# Designing an antibody against a DUF1987 domain-containing protein

The target is a DUF1987 domain-containing protein from a Bacteroidota bacterium: MDVLRFDATEDLPYVMFDNSKGVFEIAKRSLPENAILFYEPLIEHVTEYLRTPKEETNVILHFDYISTSSTKQVMKMIMQFDELSKTKKVNLNWNYDIGDTDMLQTGSRLEKLTGMKFLFNEVRS

The starting antibody Fv, numbered sequentially along each chain, is: VH: DVKLQESGGGLVQPGGSLKLSCAASGFTISKKMMSWVRQTPEKRLEWVAYIAPEDDDTYYPDTVKGRFTISRDNAKNTLYLQMNSLKEDTAMYYCARLTVLSSGPLGMDVWGAGTTVTVSS VL: DIQMTQSPSSLSASLGGKVTITCKASQDIYKSLAWYQHKPGKGPRLLIHYASTLHPGIPSRFSGSGSGRDYSFSISNLEPEDIATYYCLQVLDSLTFGGGTKLEIK

Backbone model:
């Protein structure tokens, strides 16, 4: 499967993972009742991509809110992309809305914990 | 061949404890999400626990949280369910393997035959 | 919490006939839905995953369809071994089973 797409709900994020383009986007609110179950197909989709990755990969993470359990799963995916970045170009974009200092701090914490270099973008949603 | 087999069910008094086991063969239990699901006397199926692959993160519904503990022994390739403070918990208990299937979503593709727990008043 | 409403709760049908069971989700689940057969004394058996994909080894007389919130499961050419209870399961977030459908063959 080259494309995995979920529209956002009140509690589950927008997801657009396109292996054929090397583009991976998660956005909006991530409050699944069970983050491990929700994120496992997403993590497996990235695992499959990493078998034949593109020369350039674009990751876009743009949360209005992310639960602690979701953060742990997203960190696993970031570490997969960090490993890829050792051999291919990976742009990991942490996008946060204007004035959302909590989400900026969350991204800064994840950058430090994973060792992956993030591109921080302040955006108007 | 991939197989799961539960054991340890029985009759127990309210407030009592029981430990269920699930022996796995044909795959490495630590590499899959594993779960316990119960069928109530009313024939409803309810999940009661699961454990993440590799790192022992666990999840429980509110109905059993604090009373049930899922764990595994990787050396024995065996899953466990410790059940304490038993009350409205009479059911057939199944262990099941969760995996990402060929189309990409999760599925419980392998189940045991179950073990019965009866909480008598 | 994603709720699953399964209908009907019971069915009676003739050998060689066709039955249809439905599940409705409280939100879009993006075909993240499986169908299970359950017989007394055995564990549930995965029949269909991703709403419509037959699991390996399952006869083609079992079928599934649907998208969004609305999903259907059918058995054609009913056989005596199809006497069972059938469940849907959403696997998008958490695990929520439908209430089940008991199938009897008259």
């Amino acid at each position: 499967m080259d494309v995995l797409r979920f529209d956002a709900t009140e509690d589950l994020p927008y997801v657009m993972f396109d292996n054929s383009k090397g583009v991976f986007e998660i956005a909006k609110r991530s409050l699944p009742e069970n983050a491990i179950l929700f994120y496992e197909p997403l993590i497996e989709h990235v695992t499959e991509y990493l078998r034949t990755p593109k020369e350039e990969t674009n990751v876009i993470l743009h949360f209005d809110y992310i639960s602690t359990s979701s953060t742990k799963q997203v960190m696993k995916m970031i570490m997969q992309f960090d490993e890829l970045s050792k051999t291919k170009k990976v742009n990991l974009n942490w996008n946060y809305d204007i004035g959302d200092t909590d989400m900026l701090q969350t991204g800064s914490r994840l950058e430090k914990l994973t060792g992956m270099k993030f591109l921080f973008n302040e955006v108007r949603s | 061949d991939v197989k799961l087999q539960e054991s340890g069910g029985g009759l127990v008094q309210p407030g009592g404890s029981l430990k269920l086991s699930c022996a796995a063969s044909g795959f490495t239990i630590s590499k899959k999400m594993m779960s316990w699901v119960r069928q109530t006397p009313e024939k409803r199926l309810e999940w009661v626990a699961y454990i993440a692959p590799e790192d022992d993160d666990t999840y429980y519904p509110d109905t059993v949280k604090g009373r049930f503990t899922i764990s595994r022994d990787n050396a024995k390739n065996t899953l466990y369910l410790q059940m304490n403070s038993l009350k409205e918990d009479t059911a057939m208990y199944y262990c099941a393997r969760l995996t990402v299937l060929s189309s990409g979503p999760l599925g419980m593709d392998v189940w045991g035959a179950g073990t019965t727990v009866t909480v008598s008043s | 919490d994603i709720q699953m409403t399964q209908s009907p709760s019971s069915l009676s049908a003739s050998l060689g006939g066709k039955v249809t069971i439905t599940c409705k989700a409280s939100q879009d689940i993006y075909k993240s839905l499986a169908w299970y057969q359950h017989k007394p004394g055995k564990g549930p058996r995965l029949l269909i995953h991703y709403a419509s994909t037959l699991h390996p080894g399952i006869p083609s007389r079992f079928s599934g369809s649907g998208s969004g919130r609305d999903y259907s499961f059918s058995i054609s050419n009913l056989e005596p071994e199809d006497i069972a209870t059938y469940y849907c399961l959403q696997v998008l977030d958490s695990l929520t089973f439908g209430g089940g459908t008991k199938l009897e063959i008259k």

All structures and binding effects here are model predictions, so experiments might tell a different story.

## CDR-H1 and CDR-L2

Q: What does heavy-chain M33Y, in CDR-H1, do to binding?

A: Predicted affinity decreases, so the starting design remains the baseline, the best design so far. Methionine rests against Ile36 and Glu40 on a target helix. Tyrosine keeps both contacts and adds a hydrogen bond to Glu40, but its rigid bulk may cost more than that bond returns.

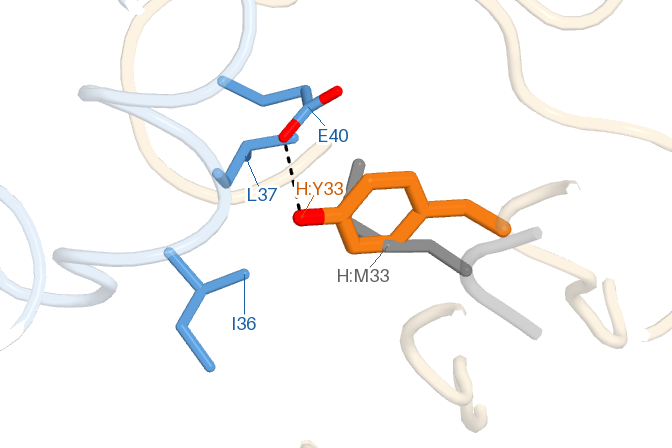
Heavy-chain M33Y, with the old side chain gray, the new one orange, and target Ile36, Leu37 and Glu40 blue. In every panel, a dashed line is a polar contact in that particular model; some don't hold up in repeat predictions, and the text doesn't count them.

Q: How does light-chain Y50V, in CDR-L2, fare?

A: Predicted affinity is about the same, and the baseline stays. Tyrosine touches target Met1, whereas valine finds no lasting partner. That contact at the target's terminus seems to contribute little.

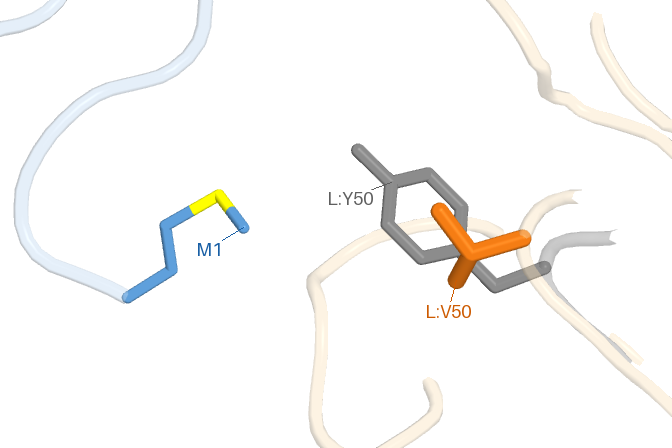
Light-chain Y50V with target Met1.

## CDR-L3 and the heavy-chain loops

Q: What follows from light-chain S94R, in CDR-L3?

A: Predicted affinity decreases sharply, and serine is retained. Serine only grazes target Glu33, Asn34 and Leu37. Arginine cannot be placed reliably, so crowding by its long side chain is only a possible explanation.

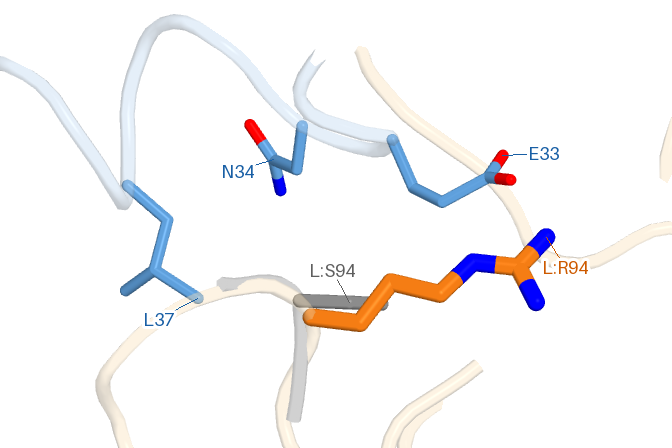
Light-chain S94R with target Glu33, Asn34 and Leu37.

Q: What about heavy-chain L98Q, in CDR-H3?

A: This variant decreases predicted affinity and is set aside. Both side chains merely brush target Leu37, but heavy-chain Tyr50 loses its hydrogen bond to target Asn34. The polar glutamine may disturb packing that positions neighbouring antibody residues.

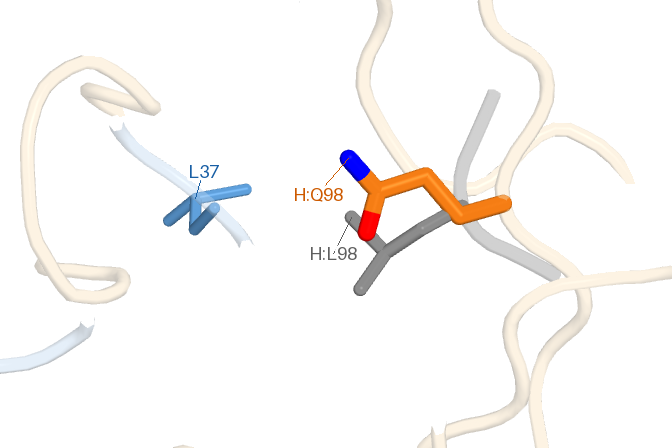
Heavy-chain L98Q with target Leu37.

Q: What happens when heavy-chain Y59D puts an acid in CDR-H2?

A: Predicted affinity holds roughly steady, leaving the baseline in place. Tyrosine's packing against target Asn34 and Ile36 gives way to a hydrogen bond from aspartate to Asn34. Heavy-chain Trp47 also meets target Asn34, and heavy-chain Tyr50 bonds to the backbone of target Leu37. The gains and losses appear to cancel.

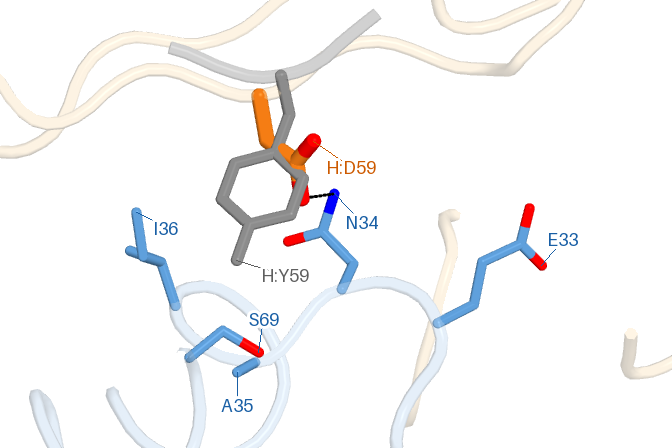
Heavy-chain Y59D with target Asn34, Ile36 and their neighbours.

Q: Back in CDR-H1, how does heavy-chain M33I compare?

A: Predicted affinity increases, and this variant becomes the baseline. Isoleucine keeps methionine's contact with target Glu40 but gives up Ile36, so the contacts alone do not explain the gain. A compact, branched side chain may fit here more easily than flexible methionine or bulky tyrosine.

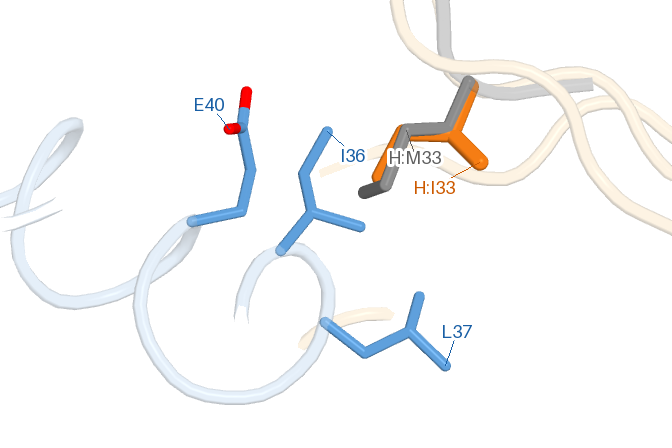
Heavy-chain M33I with target Ile36, Leu37 and Glu40.

Q: On this baseline, what does heavy-chain Y59E do?

A: It decreases predicted affinity, so tyrosine stays. Tyrosine now touches only target Ile36, while glutamate reaches Asn34 as well. However, heavy-chain Tyr50 loses its hydrogen bond to target Asn34 and its packing against Ile36 and Leu37. Since aspartate is tolerated on the earlier baseline, this disruption is a likelier cause than charge alone.

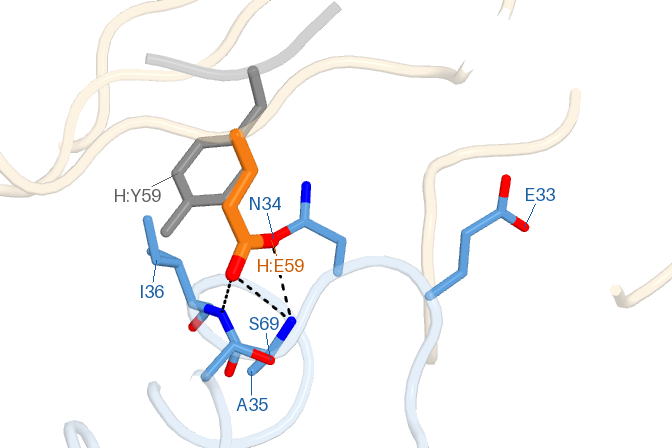
Heavy-chain Y59E with target Asn34, Ile36 and nearby residues.

Q: How does CDR-L3 respond to light-chain S94H?

A: Predicted affinity decreases, and the replacement is dropped. Histidine leans on target Glu33, which serine hardly reaches, and heavy-chain Ile33 picks up target Leu37. Yet heavy-chain Tyr50 loses its bond to target Asn34 and its contact with Ile36, suggesting that the ring shifts the wider interface.

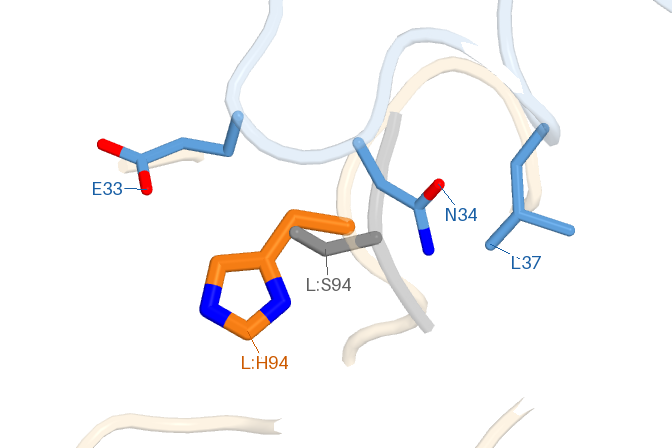
Light-chain S94H with target Glu33, Asn34 and Leu37.

## The surface around target Phe6

Q: What is the effect of light-chain L92D, in CDR-L3?

A: The result is a large decrease in predicted affinity, so leucine remains. Leucine nestles against a hydrophobic patch of target Phe6, Leu12 and Phe38, whereas aspartate only skims Leu12, Leu37 and Phe38. Light-chain Tyr30 also trades target Phe6 for Thr9. A carboxylate is costly to remove from water, and this greasy surface probably offers little compensation.

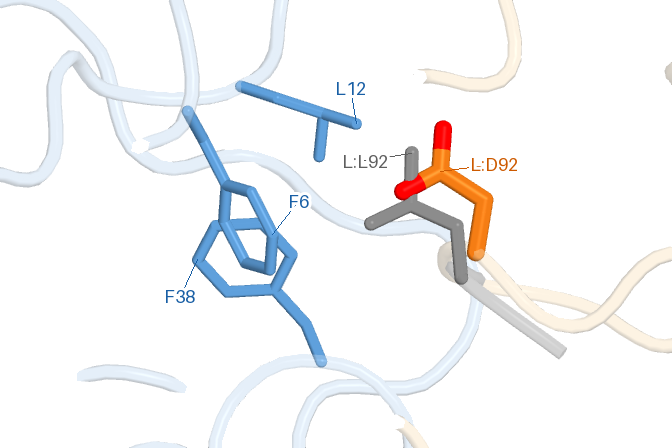
Light-chain L92D with target Phe6, Leu12 and Phe38.

Q: What happens when light-chain Y30F removes a hydroxyl from CDR-L1?

A: Predicted affinity increases, and the replacement joins the baseline. Tyrosine lies against Phe6 on a target strand and hydrogen-bonds to the backbone of target Asp7. Phenylalanine forgoes that bond but spreads across target Phe6, Asp7 and Thr9, while light-chain Tyr50 regains target Met1. Broader packing plausibly outweighs a hydrogen bond that water could also supply.

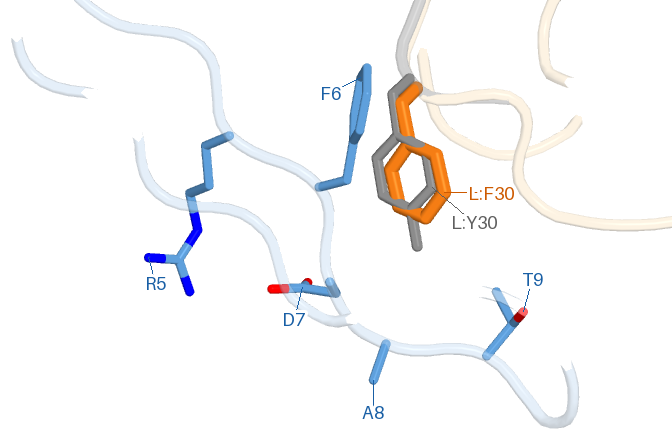
Light-chain Y30F with target Arg5 through Thr9.

## CDR-H3, CDR-L3 and the target helix

Q: How does heavy-chain P105I, in CDR-H3, turn out?

A: It increases predicted affinity and is carried forward. Proline only brushes target Pro41, and isoleucine has no consistent target contact. Elsewhere, heavy-chain Val100 gains packing against target Pro41, and light-chain Leu92 forms a backbone-to-backbone hydrogen bond with target Phe38. The benefit looks indirect, perhaps because removing proline's backbone constraint lets the loop settle differently.

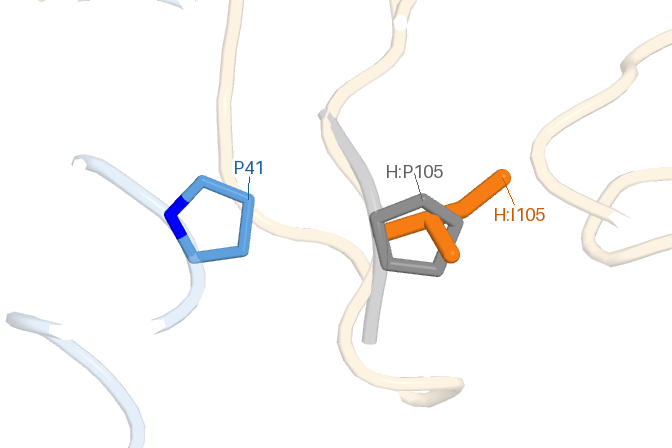
Heavy-chain P105I with target Pro41.

Q: And light-chain V91T, in CDR-L3?

A: Predicted affinity increases, giving a new baseline. Valine sits against target Leu37, while the similarly shaped but polar threonine makes no stable target contact. Heavy-chain Ile33 now meets target Leu37, and heavy-chain Tyr50 meets target Ile36. Light-chain Asp93 swaps its backbone bonds to target Asn34 for a side-chain bond to that residue's backbone, and light-chain Leu92 loses its bond to target Phe38. The gain may come from this overall rearrangement.

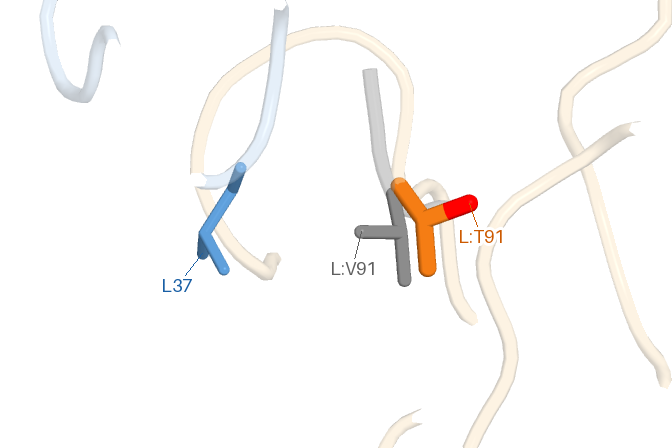
Light-chain V91T with target Leu37.

## The target stretch from Pro32 to Leu37

Q: What does light-chain D93T, also in CDR-L3, bring?

A: Predicted affinity decreases steeply, so aspartate is kept. Despite the like charge of target Glu33, aspartate hydrogen-bonds to the target loop's backbone at Glu33 and Asn34, and lies against Leu12, Pro32 and Glu33. Threonine still touches target Leu12 and Pro32, but bonds to Asn34 only through its own backbone. Heavy-chain Tyr50 also loses target Ile36. The carboxylate's hold on the loop appears to outweigh any repulsion.

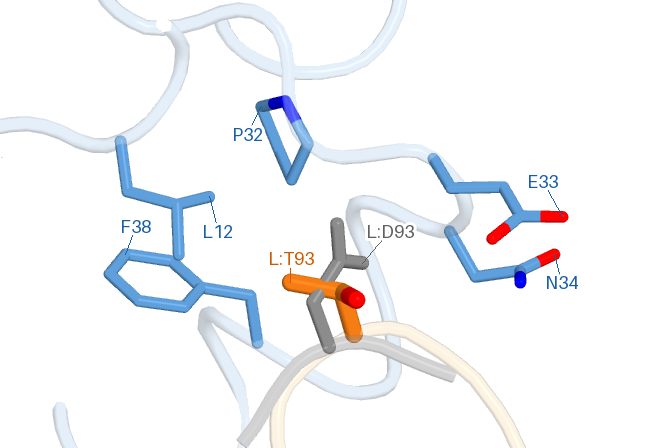
Light-chain D93T with target Leu12, Pro32, Glu33, Asn34 and Phe38.

Q: In CDR-H2, what comes of heavy-chain Y59F?

A: Predicted affinity is essentially unchanged, and the baseline keeps tyrosine. Either ring rests on target Ile36, so the hydroxyl seems dispensable.

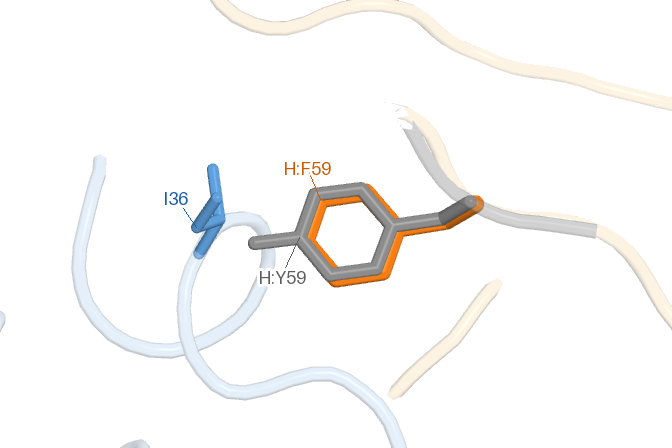
Heavy-chain Y59F with target Ile36.

Q: How does light-chain L95E, in CDR-L3, perform?

A: Predicted affinity decreases, and the variant is discarded. Leucine presses against target Leu37, which glutamate scarcely touches. Heavy-chain Leu98 gains contact with that target residue, but apparently cannot make up for exchanging a hydrophobic partner for a charged one.

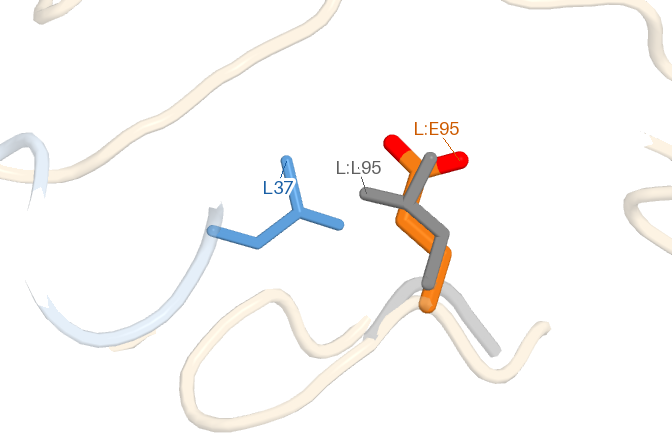
Light-chain L95E with target Leu37.

Q: What does light-chain S94I do next door?

A: It decreases predicted affinity, so serine stays. In this baseline serine fits against target Asn34, whereas isoleucine contacts target Glu33 instead. Charged, aromatic and aliphatic replacements all lower predicted affinity here, which suggests that size is the shared problem.

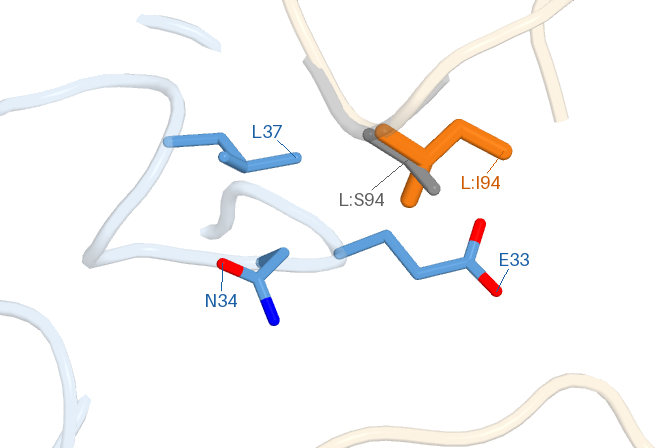
Light-chain S94I with target Glu33, Asn34 and Leu37.

## The whole interface

The best design combines heavy-chain M33I and P105I with light-chain Y30F and V91T. Its predicted affinity is far higher than the starting design's, and its interface is modelled with confidence.

Its sequence is: VH: DVKLQESGGGLVQPGGSLKLSCAASGFTISKKIMSWVRQTPEKRLEWVAYIAPEDDDTYYPDTVKGRFTISRDNAKNTLYLQMNSLKEDTAMYYCARLTVLSSGILGMDVWGAGTTVTVSS VL: DIQMTQSPSSLSASLGGKVTITCKASQDIFKSLAWYQHKPGKGPRLLIHYASTLHPGIPSRFSGSGSGRDYSFSISNLEPEDIATYYCLQTLDSLTFGGGTKLEIK

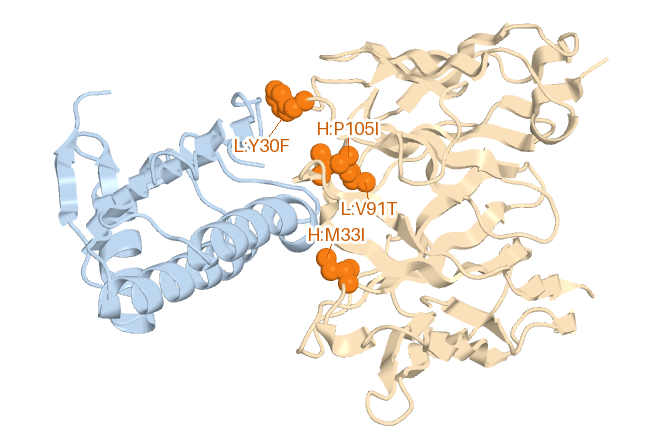
The final complex, with the target pale blue, the antibody pale orange, and side chains that differ from the start as orange spheres.

The predictions favor a binder anchored by CDR-L3. Light-chain position 92 suits a hydrophobic side chain against target Phe6, Leu12 and Phe38, and light-chain 95 suits one against target Leu37. Between them, light-chain Asp93 holds the target backbone at Glu33 and Asn34, and light-chain 94 is best kept small. Phenylalanine at light-chain 30 extends the packing across target Phe6, Asp7 and Thr9.

Along the target helix, the predictions favor compact isoleucine at heavy-chain 33, with apparently indirect help from heavy-chain Ile105 and light-chain Thr91. Heavy-chain Tyr50 seems worth leaving undisturbed, since several variants with lower predicted affinity lose its bond to target Asn34. Heavy-chain Val100 and Leu106 also cover the helix, and heavy-chain Asp57 forms a salt bridge with target Lys72, though no variant tests them. Heavy-chain 59 tolerates phenylalanine or aspartate.

The predictions disfavor acids at light-chain 92 and 95, loss of the carboxylate at light-chain 93, larger side chains at light-chain 94, tyrosine at heavy-chain 33 and glutamine at heavy-chain 98, as well as glutamate at heavy-chain 59.